# Reshaping a nanobody against a PemK/MazF toxin

The target is a type II toxin-antitoxin system PemK/MazF family toxin from Lactobacillaceae: MTQNTPKQGDIVFVDAEPHLDKEYGGHNFNNGNIRRPLIVLSNDDYNEATGMVIGMFVTSSDNFMNEMLKPFADFESGVKGNIVLWQLPTYDAAACHLEVVGHAKSSLVKELKQAATDLFN

The starting binder is a nanobody: EVQLVESGGGLVQPGGSLRLSCAASGFRFRLYGMSWVRQAPGKGLEWIGRIISDGYTDYNPSLKSLVTISRDNSKNTLYLQMNSLRAEDTATYYCARADYDDDDMDYWGQGTTVTVSS

This is the structural model for those sequences.
């Protein structure tokens, strides 16, 4: 695994459990974390300078707000599901054990950046 | 191309032990949570337990003392150890891959049948 600074458009897995809020259903920080796929949207300079990434999760769920979920499938990485357009999680790449598994098409990244910008307009 | 293939089922006497295996292929096994589920003849699905990518396990409280789930990421294999088997443990046992939210199962194996009989 090549593990340098993640780049905009990378499809990654991260340890996604929030340290401040415990998940219900018998999961907690002391016993492990769920690995979740995320598409990196923060630009390369930000990622390198901060050691952080900002992006959007891919979820298996389609039970809510279909207008704010975007279908996604990437053959090479095997990641498929729905991109969560209403959240912009931020992670420390090293602390969340970020692992790059693929790279999204530029056209998709452009669309996702627009969706992210729309959250502020 | 995701495949899950269970093995190790068969006939066992009451009080016996059995270890089931689930061979996984077509995905990055170590990144996903895995579960075991069983179905007794004529009954609904019964969740046995799960093991997440970092090894943490969580079990159906009614089965917790009888089962142990483990994984070997180097072999892409999930295991279910069952002890002190009873006739009511007769079922088809399935392995399944957890979805990204770890709240449902997106791929299932074909199952392996365990029969507990004198």
């Amino acid at each position: 695994m090549t593990q340098n600074t993640p780049k905009q458009g990378d499809i990654v897995f991260v340890d996604a459990e929030p340290h401040l809020d415990k998940e219900y259903g018998g999961h907690n920080f002391n016993n492990g974390n769920i690995r979740r796929p995320l598409i990196v949207l923060s630009n390369d300079d930000y990622n390198e300078a901060t050691g952080m990434v900002i992006g959007m999760f891919v979820t298996s769920s389609d039970n809510f707000m279909n207008e704010m979920l975007k279908p996604f499938a990437d053959f090479e990485s095997g990641v498929k599901g729905n991109i969560v357009l209403w959240q912009l999680p931020t992670y420390d790449a090293a602390a969340c054990h970020l692992e790059v598994v693929g790279h999204a098409k530029s056209s998709l990244v452009k669309e996702l950046k627009q969706a992210a910008t729309d959250l502020f307009n | 191309e995701v495949q899950l293939v269970e093995s190790g089922g068969g006939l066992v006497q009451p009080g016996g032990s059995l270890r089931l295996s689930c061979a996984a292929s077509g995905f990055r096994f170590r990144l996903y949570g895995m579960s075991w589920v069983r179905q007794a003849p004529g009954k609904g699905l019964e969740w046995i337990g799960r093991i997440i990518s970092d090894g943490y396990t969580d079990y159906n409280p009614s089965l917790k003392s009888l089962v142990t789930i483990s994984r070997d990421n180097s072999k892409n294999t999930l295991y279910l150890q069952m002890n002190s088997l009873r006739a009511e443990d007769t079922a088809t046992y399935y392995c399944a891959r957890a979805d990204y939210d770890d709240d449902d199962m997106d791929y299932w194996g074909q199952g392996t049948t365990v029969t507990v009989s004198s």

The site spans a target loop, N30 to I34, and strands carrying F13, R35 to P37, V58, T59, G78 to K80, E99 and V101, with S60 and S61 alongside. Numbering is sequential along each chain, not by an antibody scheme.

Every structure and outcome here is computed, not measured. Each candidate is built on, and compared with, the best design so far, called the reference.

## L31T/D58N/Y100G

Binder L31 rests on target F13, D58 has no stable contact, and Y100 lies against target F13, P37, V58 and T59. What does L31T/D58N/Y100G do?

It gives a poorer predicted binder, with no reliable pose. Stripping the side chain from position 100 is a plausible cause, though the mutations cannot be separated.

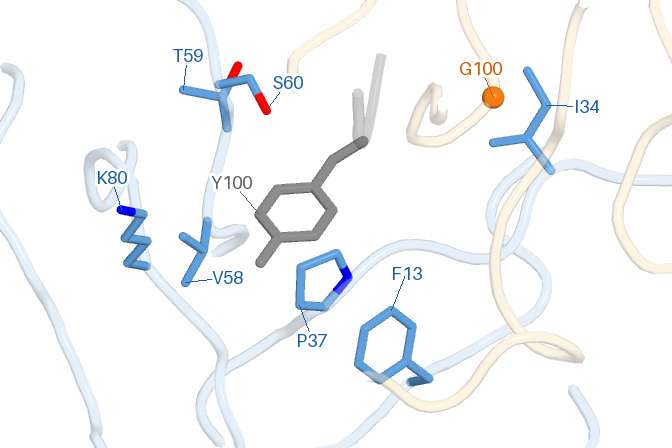
Y100G overlaid on the reference pose near target F13, P37 and V58, with the old side chain gray, the new residue orange and the target blue. Only one of the repeated predictions is pictured each time, with dashes for its possible hydrogen bonds; a bond that most other predictions lack is treated as absent in the text.

## I52F

In CDR2, I52 sits against target G32 and N33. How does a phenylalanine fare there?

The candidate is a better predicted binder and becomes the reference. F52 contacts target G32 and I34, and its flat ring probably suits the exposed glycine backbone and hydrophobic isoleucine.

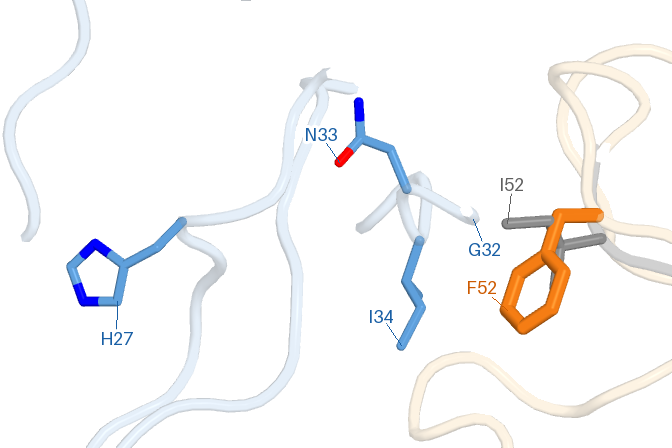
I52F beside target G32, N33 and I34.

## R28T

R28 in CDR1 leans on target V101 and hydrogen-bonds to its backbone. What happens with threonine?

The result is a poorer predicted binder. T28 makes no lasting contact, suggesting that it is too short to reach V101 in this pose.

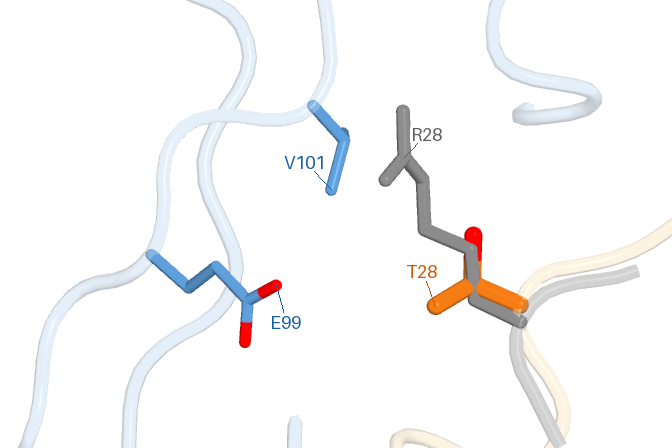
R28T near target E99 and V101.

## R30N/Y56G

Binder R30 forms a salt bridge with target E99, while Y56 covers target N31 and G32. What follows from R30N/Y56G?

Predicted binding is about unchanged, and the reference stays. N30 hydrogen-bonds to E99, G56 only grazes N31, and binder R28 loses its hydrogen bond. Binder F52 picks up N31, which may help compensate.

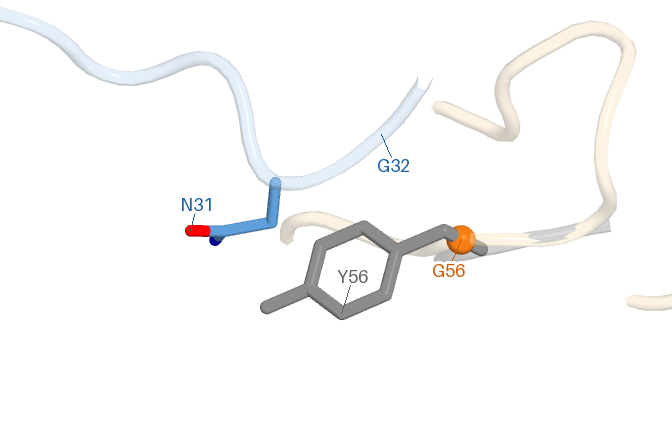
Y56G beside target N31 and G32.

## R28Y/D99G/Y100D

Binder R28 holds target V101, D99 rests on target S60, and Y100 covers the patch around target F13. How does R28Y/D99G/Y100D compare?

This better predicted binder becomes the reference. The pose shifts: Y28 meets target S77 and V101, and G99 skims S60. D100 hydrogen-bonds to target T59 and S60 and takes over binder D101's salt bridge with target R36. Binder R97 and D104 also gain hydrogen bonds. These polar contacts may offset the lost ring, but no single mutation can be credited.

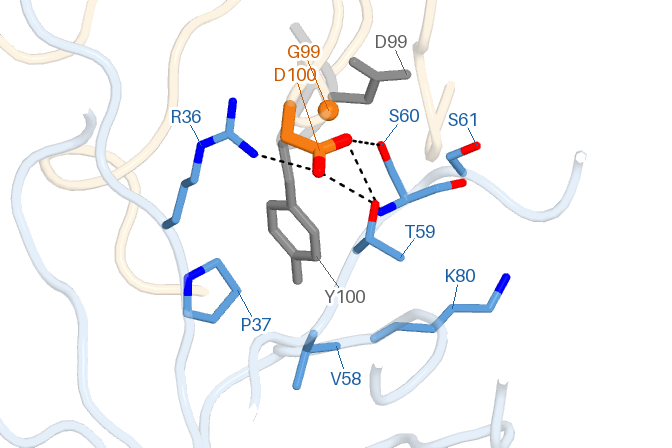
Y100D and D99G with target R36, T59 and S60.

## F27M/F52S/D102Y

Binder F27 brushes target S77 and G78, F52 lies along target G32 to I34, and D102 just reaches target K22. What comes of F27M/F52S/D102Y?

A poorer predicted binder emerges. M27 and S52 make only glancing contacts, and although Y102 meets target N31, binder S53 and D104 lose hydrogen bonds. Removing the ring at 52 likely contributes.

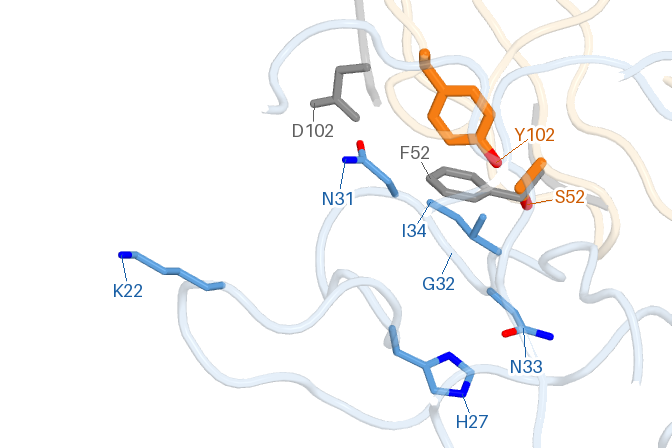
F52S and D102Y with target K22 and N31 to I34.

## F27L

Binder F27 has only faint contact with target S77 and G78. Does switching to leucine matter?

The candidate is a far poorer predicted binder and cannot be placed confidently. Direct contacts do not explain this; the ring may support the shape of CDR1.

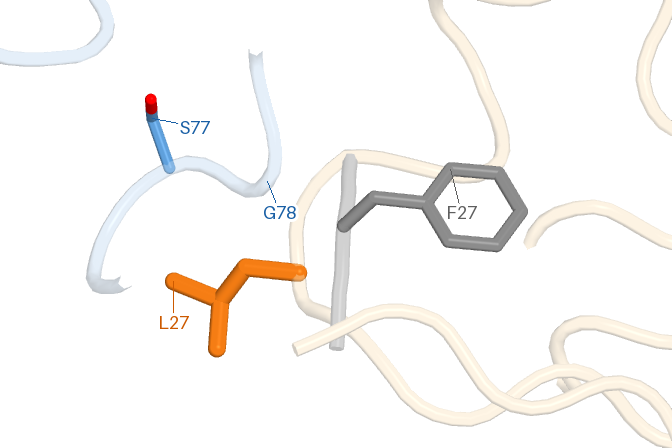
F27L overlaid on the reference pose near target S77 and G78.

## S53G/D54K/D106P

Binder S53 and D54 both hydrogen-bond to the backbone of target N33, while D106 grazes target K80. Where does S53G/D54K/D106P land?

It is a much poorer predicted binder, lacking a dependable pose. Glycine and lysine could disrupt the hold on N33, and proline could distort CDR3.

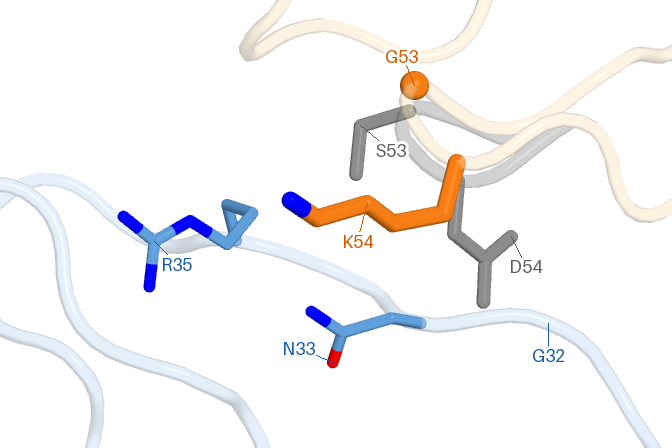
D54K and S53G overlaid on the reference pose near target G32, N33 and R35.

## Y28Q/D54Q

Binder Y28 rests on target S77 and V101, and D54 nestles against target G32 and N33. What if both become glutamine?

The outcome is a far poorer predicted binder whose placement is uncertain. Its overlap with the previous candidate points to D54, without isolating it.

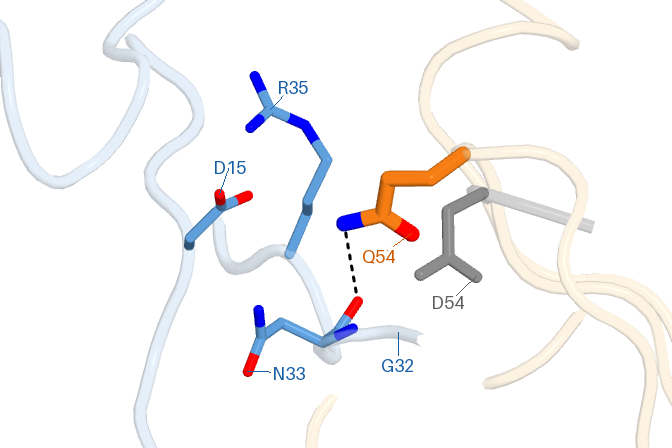
D54Q near target G32, N33 and R35.

## D100Y/Y107N

Binder D100 engages target R36, T59 and S60, while Y107 leans on target K80. What is the effect of D100Y/Y107N?

The pair makes a better predicted binder and is carried forward. Y100 again covers target F13, P37 and V58, N107 hydrogen-bonds to K80, and binder D101 regains R36 and T59. The likely advantage is having both a ring on the hydrophobic patch and an acid beside the arginine, though N107 may contribute.

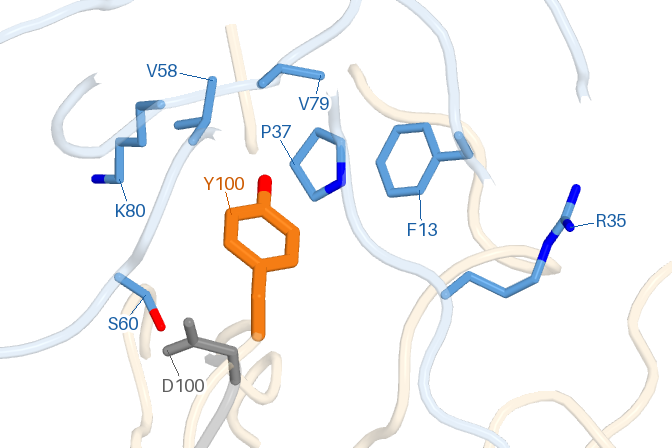
D100Y among target F13, P37, V58 and S60.

## S53H/D58L/N107P

Binder S53 hydrogen-bonds to target N33 and N107 to target K80, while D58 has no regular partner. How does S53H/D58L/N107P perform?

It is a poorer predicted binder. H53 keeps the N33 bond and reaches target R35, L58 and P107 make no stable contact, and binder D106 forms a salt bridge with K80. Binder D54 loses its hold on the loop, perhaps crowded out by histidine.

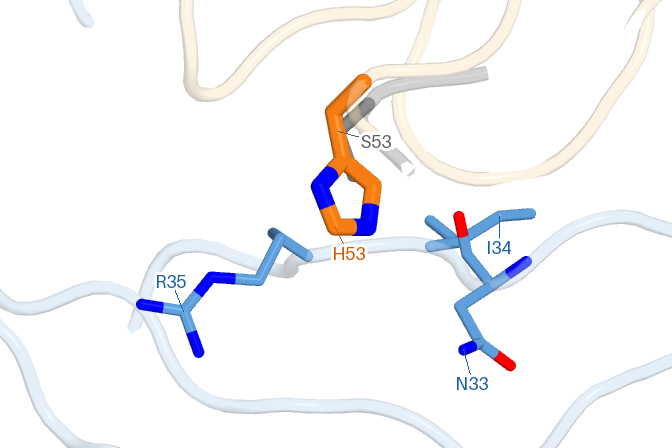
S53H beside target N33, I34 and R35.

## Y28T

Binder Y28 lies across target S77 and V101. What does threonine do in this setting?

Predicted binding is comparable, so the reference keeps Y28. T28 brushes both residues, and binder N107 loses its bond to target K80. Unlike in R28T, threonine retains some contact, and the remodelled interface may depend less on this position.

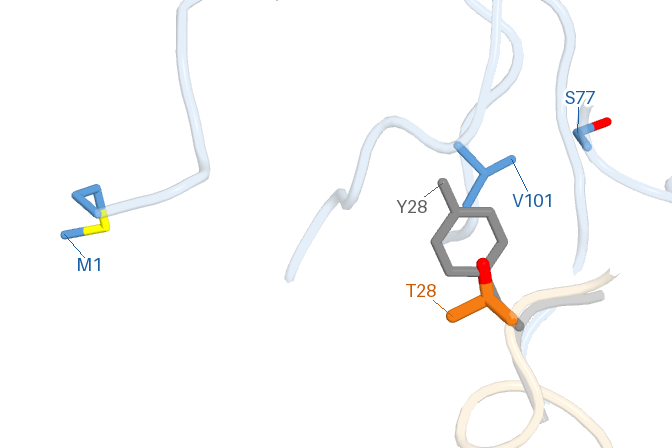
Y28T near target S77 and V101.

## D54T

Binder D54 fits against target G32 and N33, hydrogen-bonding to the latter's backbone. How is threonine received?

This mutation yields a poorer predicted binder. T54 bonds to the backbone of target N31 instead, and binder S53 loses its N33 bond. Aspartate's length and carboxylate seem to keep CDR2 aligned with the loop.

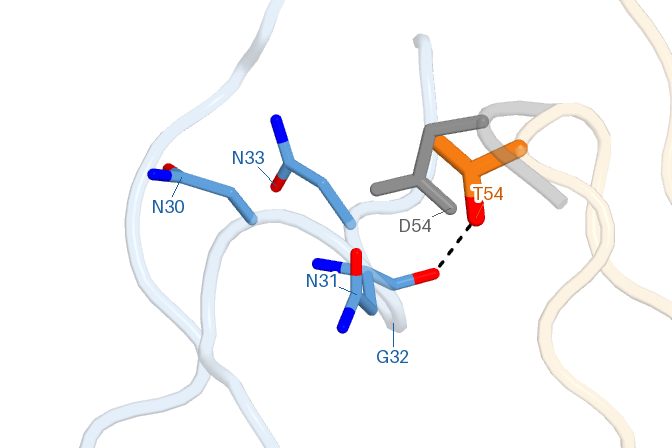
D54T with target N30 to N33.

## G26D/D58K

Binder G26 skims target F75 to G78, and D58 has no consistent contact. What do the charge changes in G26D/D58K bring?

The candidate is a similar predicted binder, and the reference stands. D26 stays marginal, K58 finds no partner, and binder E1 slips off target F75. Both mutated positions probably lie too far out for charge to count.

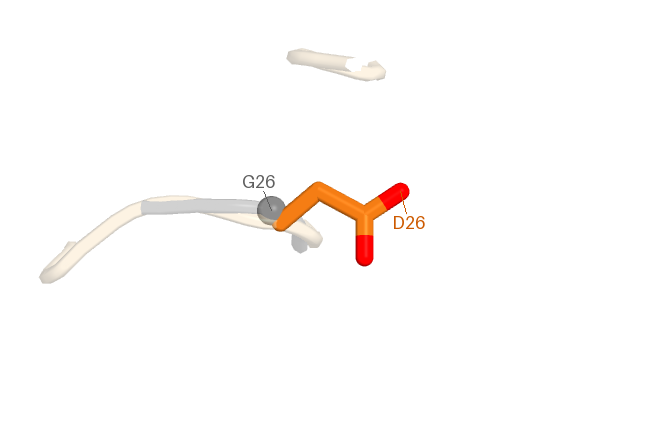
G26D, with no target residue close enough to draw.

## Y32L/D101S/D103N

Binder Y32 touches target F13, D101 pairs with target R36 and bonds along T59 to S61, and D103 is unengaged. What results from Y32L/D101S/D103N?

It is a far poorer predicted binder. L32 still touches F13 and N103 remains free, but S101 only grazes the target. Losing the salt bridge and neighboring hydrogen bonds is the likeliest explanation.

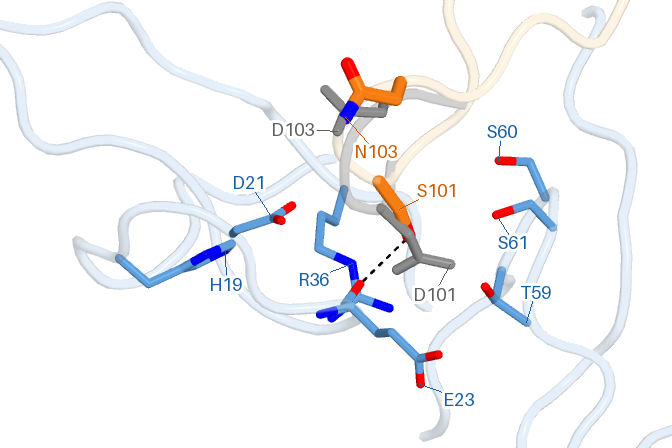
D101S and D103N near target R36, T59, S60 and S61.

## F52V/D54E/D101S

Binder F52 and D54 hold target G32 to I34, while D101 engages target R36 and T59 to S61. How does F52V/D54E/D101S turn out?

The combination is a much poorer predicted binder. V52 scarcely reaches target N31, and E54 bonds to target N33 while binder S53 lets go. S101 bonds to T59 but cannot form a salt bridge. Losses in both CDRs probably add up.

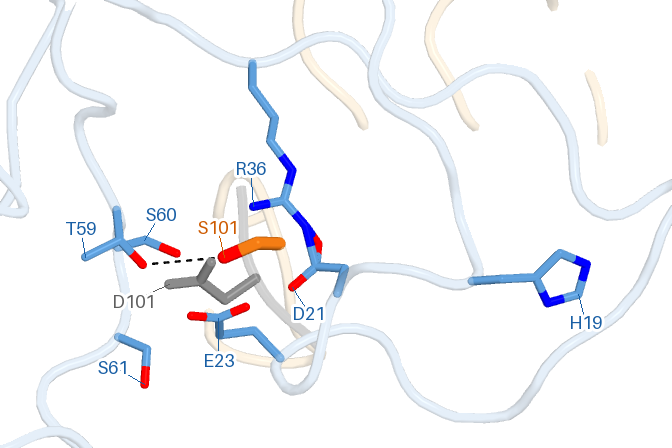
D101S near target R36, T59 and S60.

## What this target wants

The best design carries R28Y/I52F/D99G/Y107N and is a far better predicted binder than the start, with a moderately confident interface: EVQLVESGGGLVQPGGSLRLSCAASGFYFRLYGMSWVRQAPGKGLEWIGRIFSDGYTDYNPSLKSLVTISRDNSKNTLYLQMNSLRAEDTATYYCARAGYDDDDMDNWGQGTTVTVSS

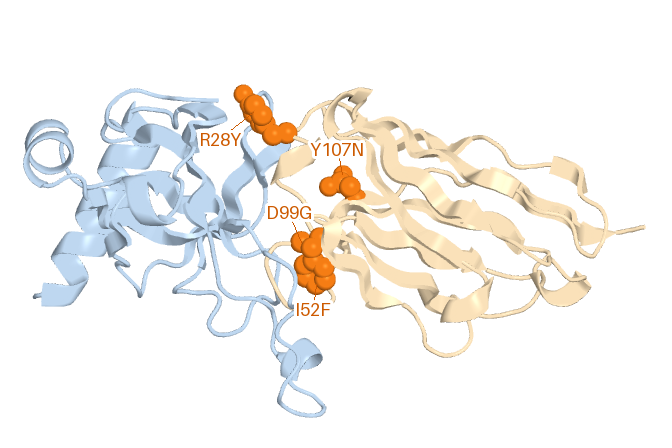
The final complex, with the target pale blue, the binder pale orange and side chains that differ from the start as orange spheres.

In CDR3, the predictions favor an aromatic residue at binder position 100 over target F13, P37 and V58, beside an aspartate at 101 for target R36 and T59. Binder G99 and N107 accompany improvements but are never tested alone.

Against the target's G32 to I34 loop, they favor phenylalanine at binder position 52, aspartate at 54 and, less certainly, a small serine at 53. Binder positions 26, 30, 56 and 58 look tolerant, while 28 depends on context.

They argue against shrinking binder F52, replacing D54, or leaving target R36 without an acidic partner. They also favor keeping binder F27, even though it hardly meets the target.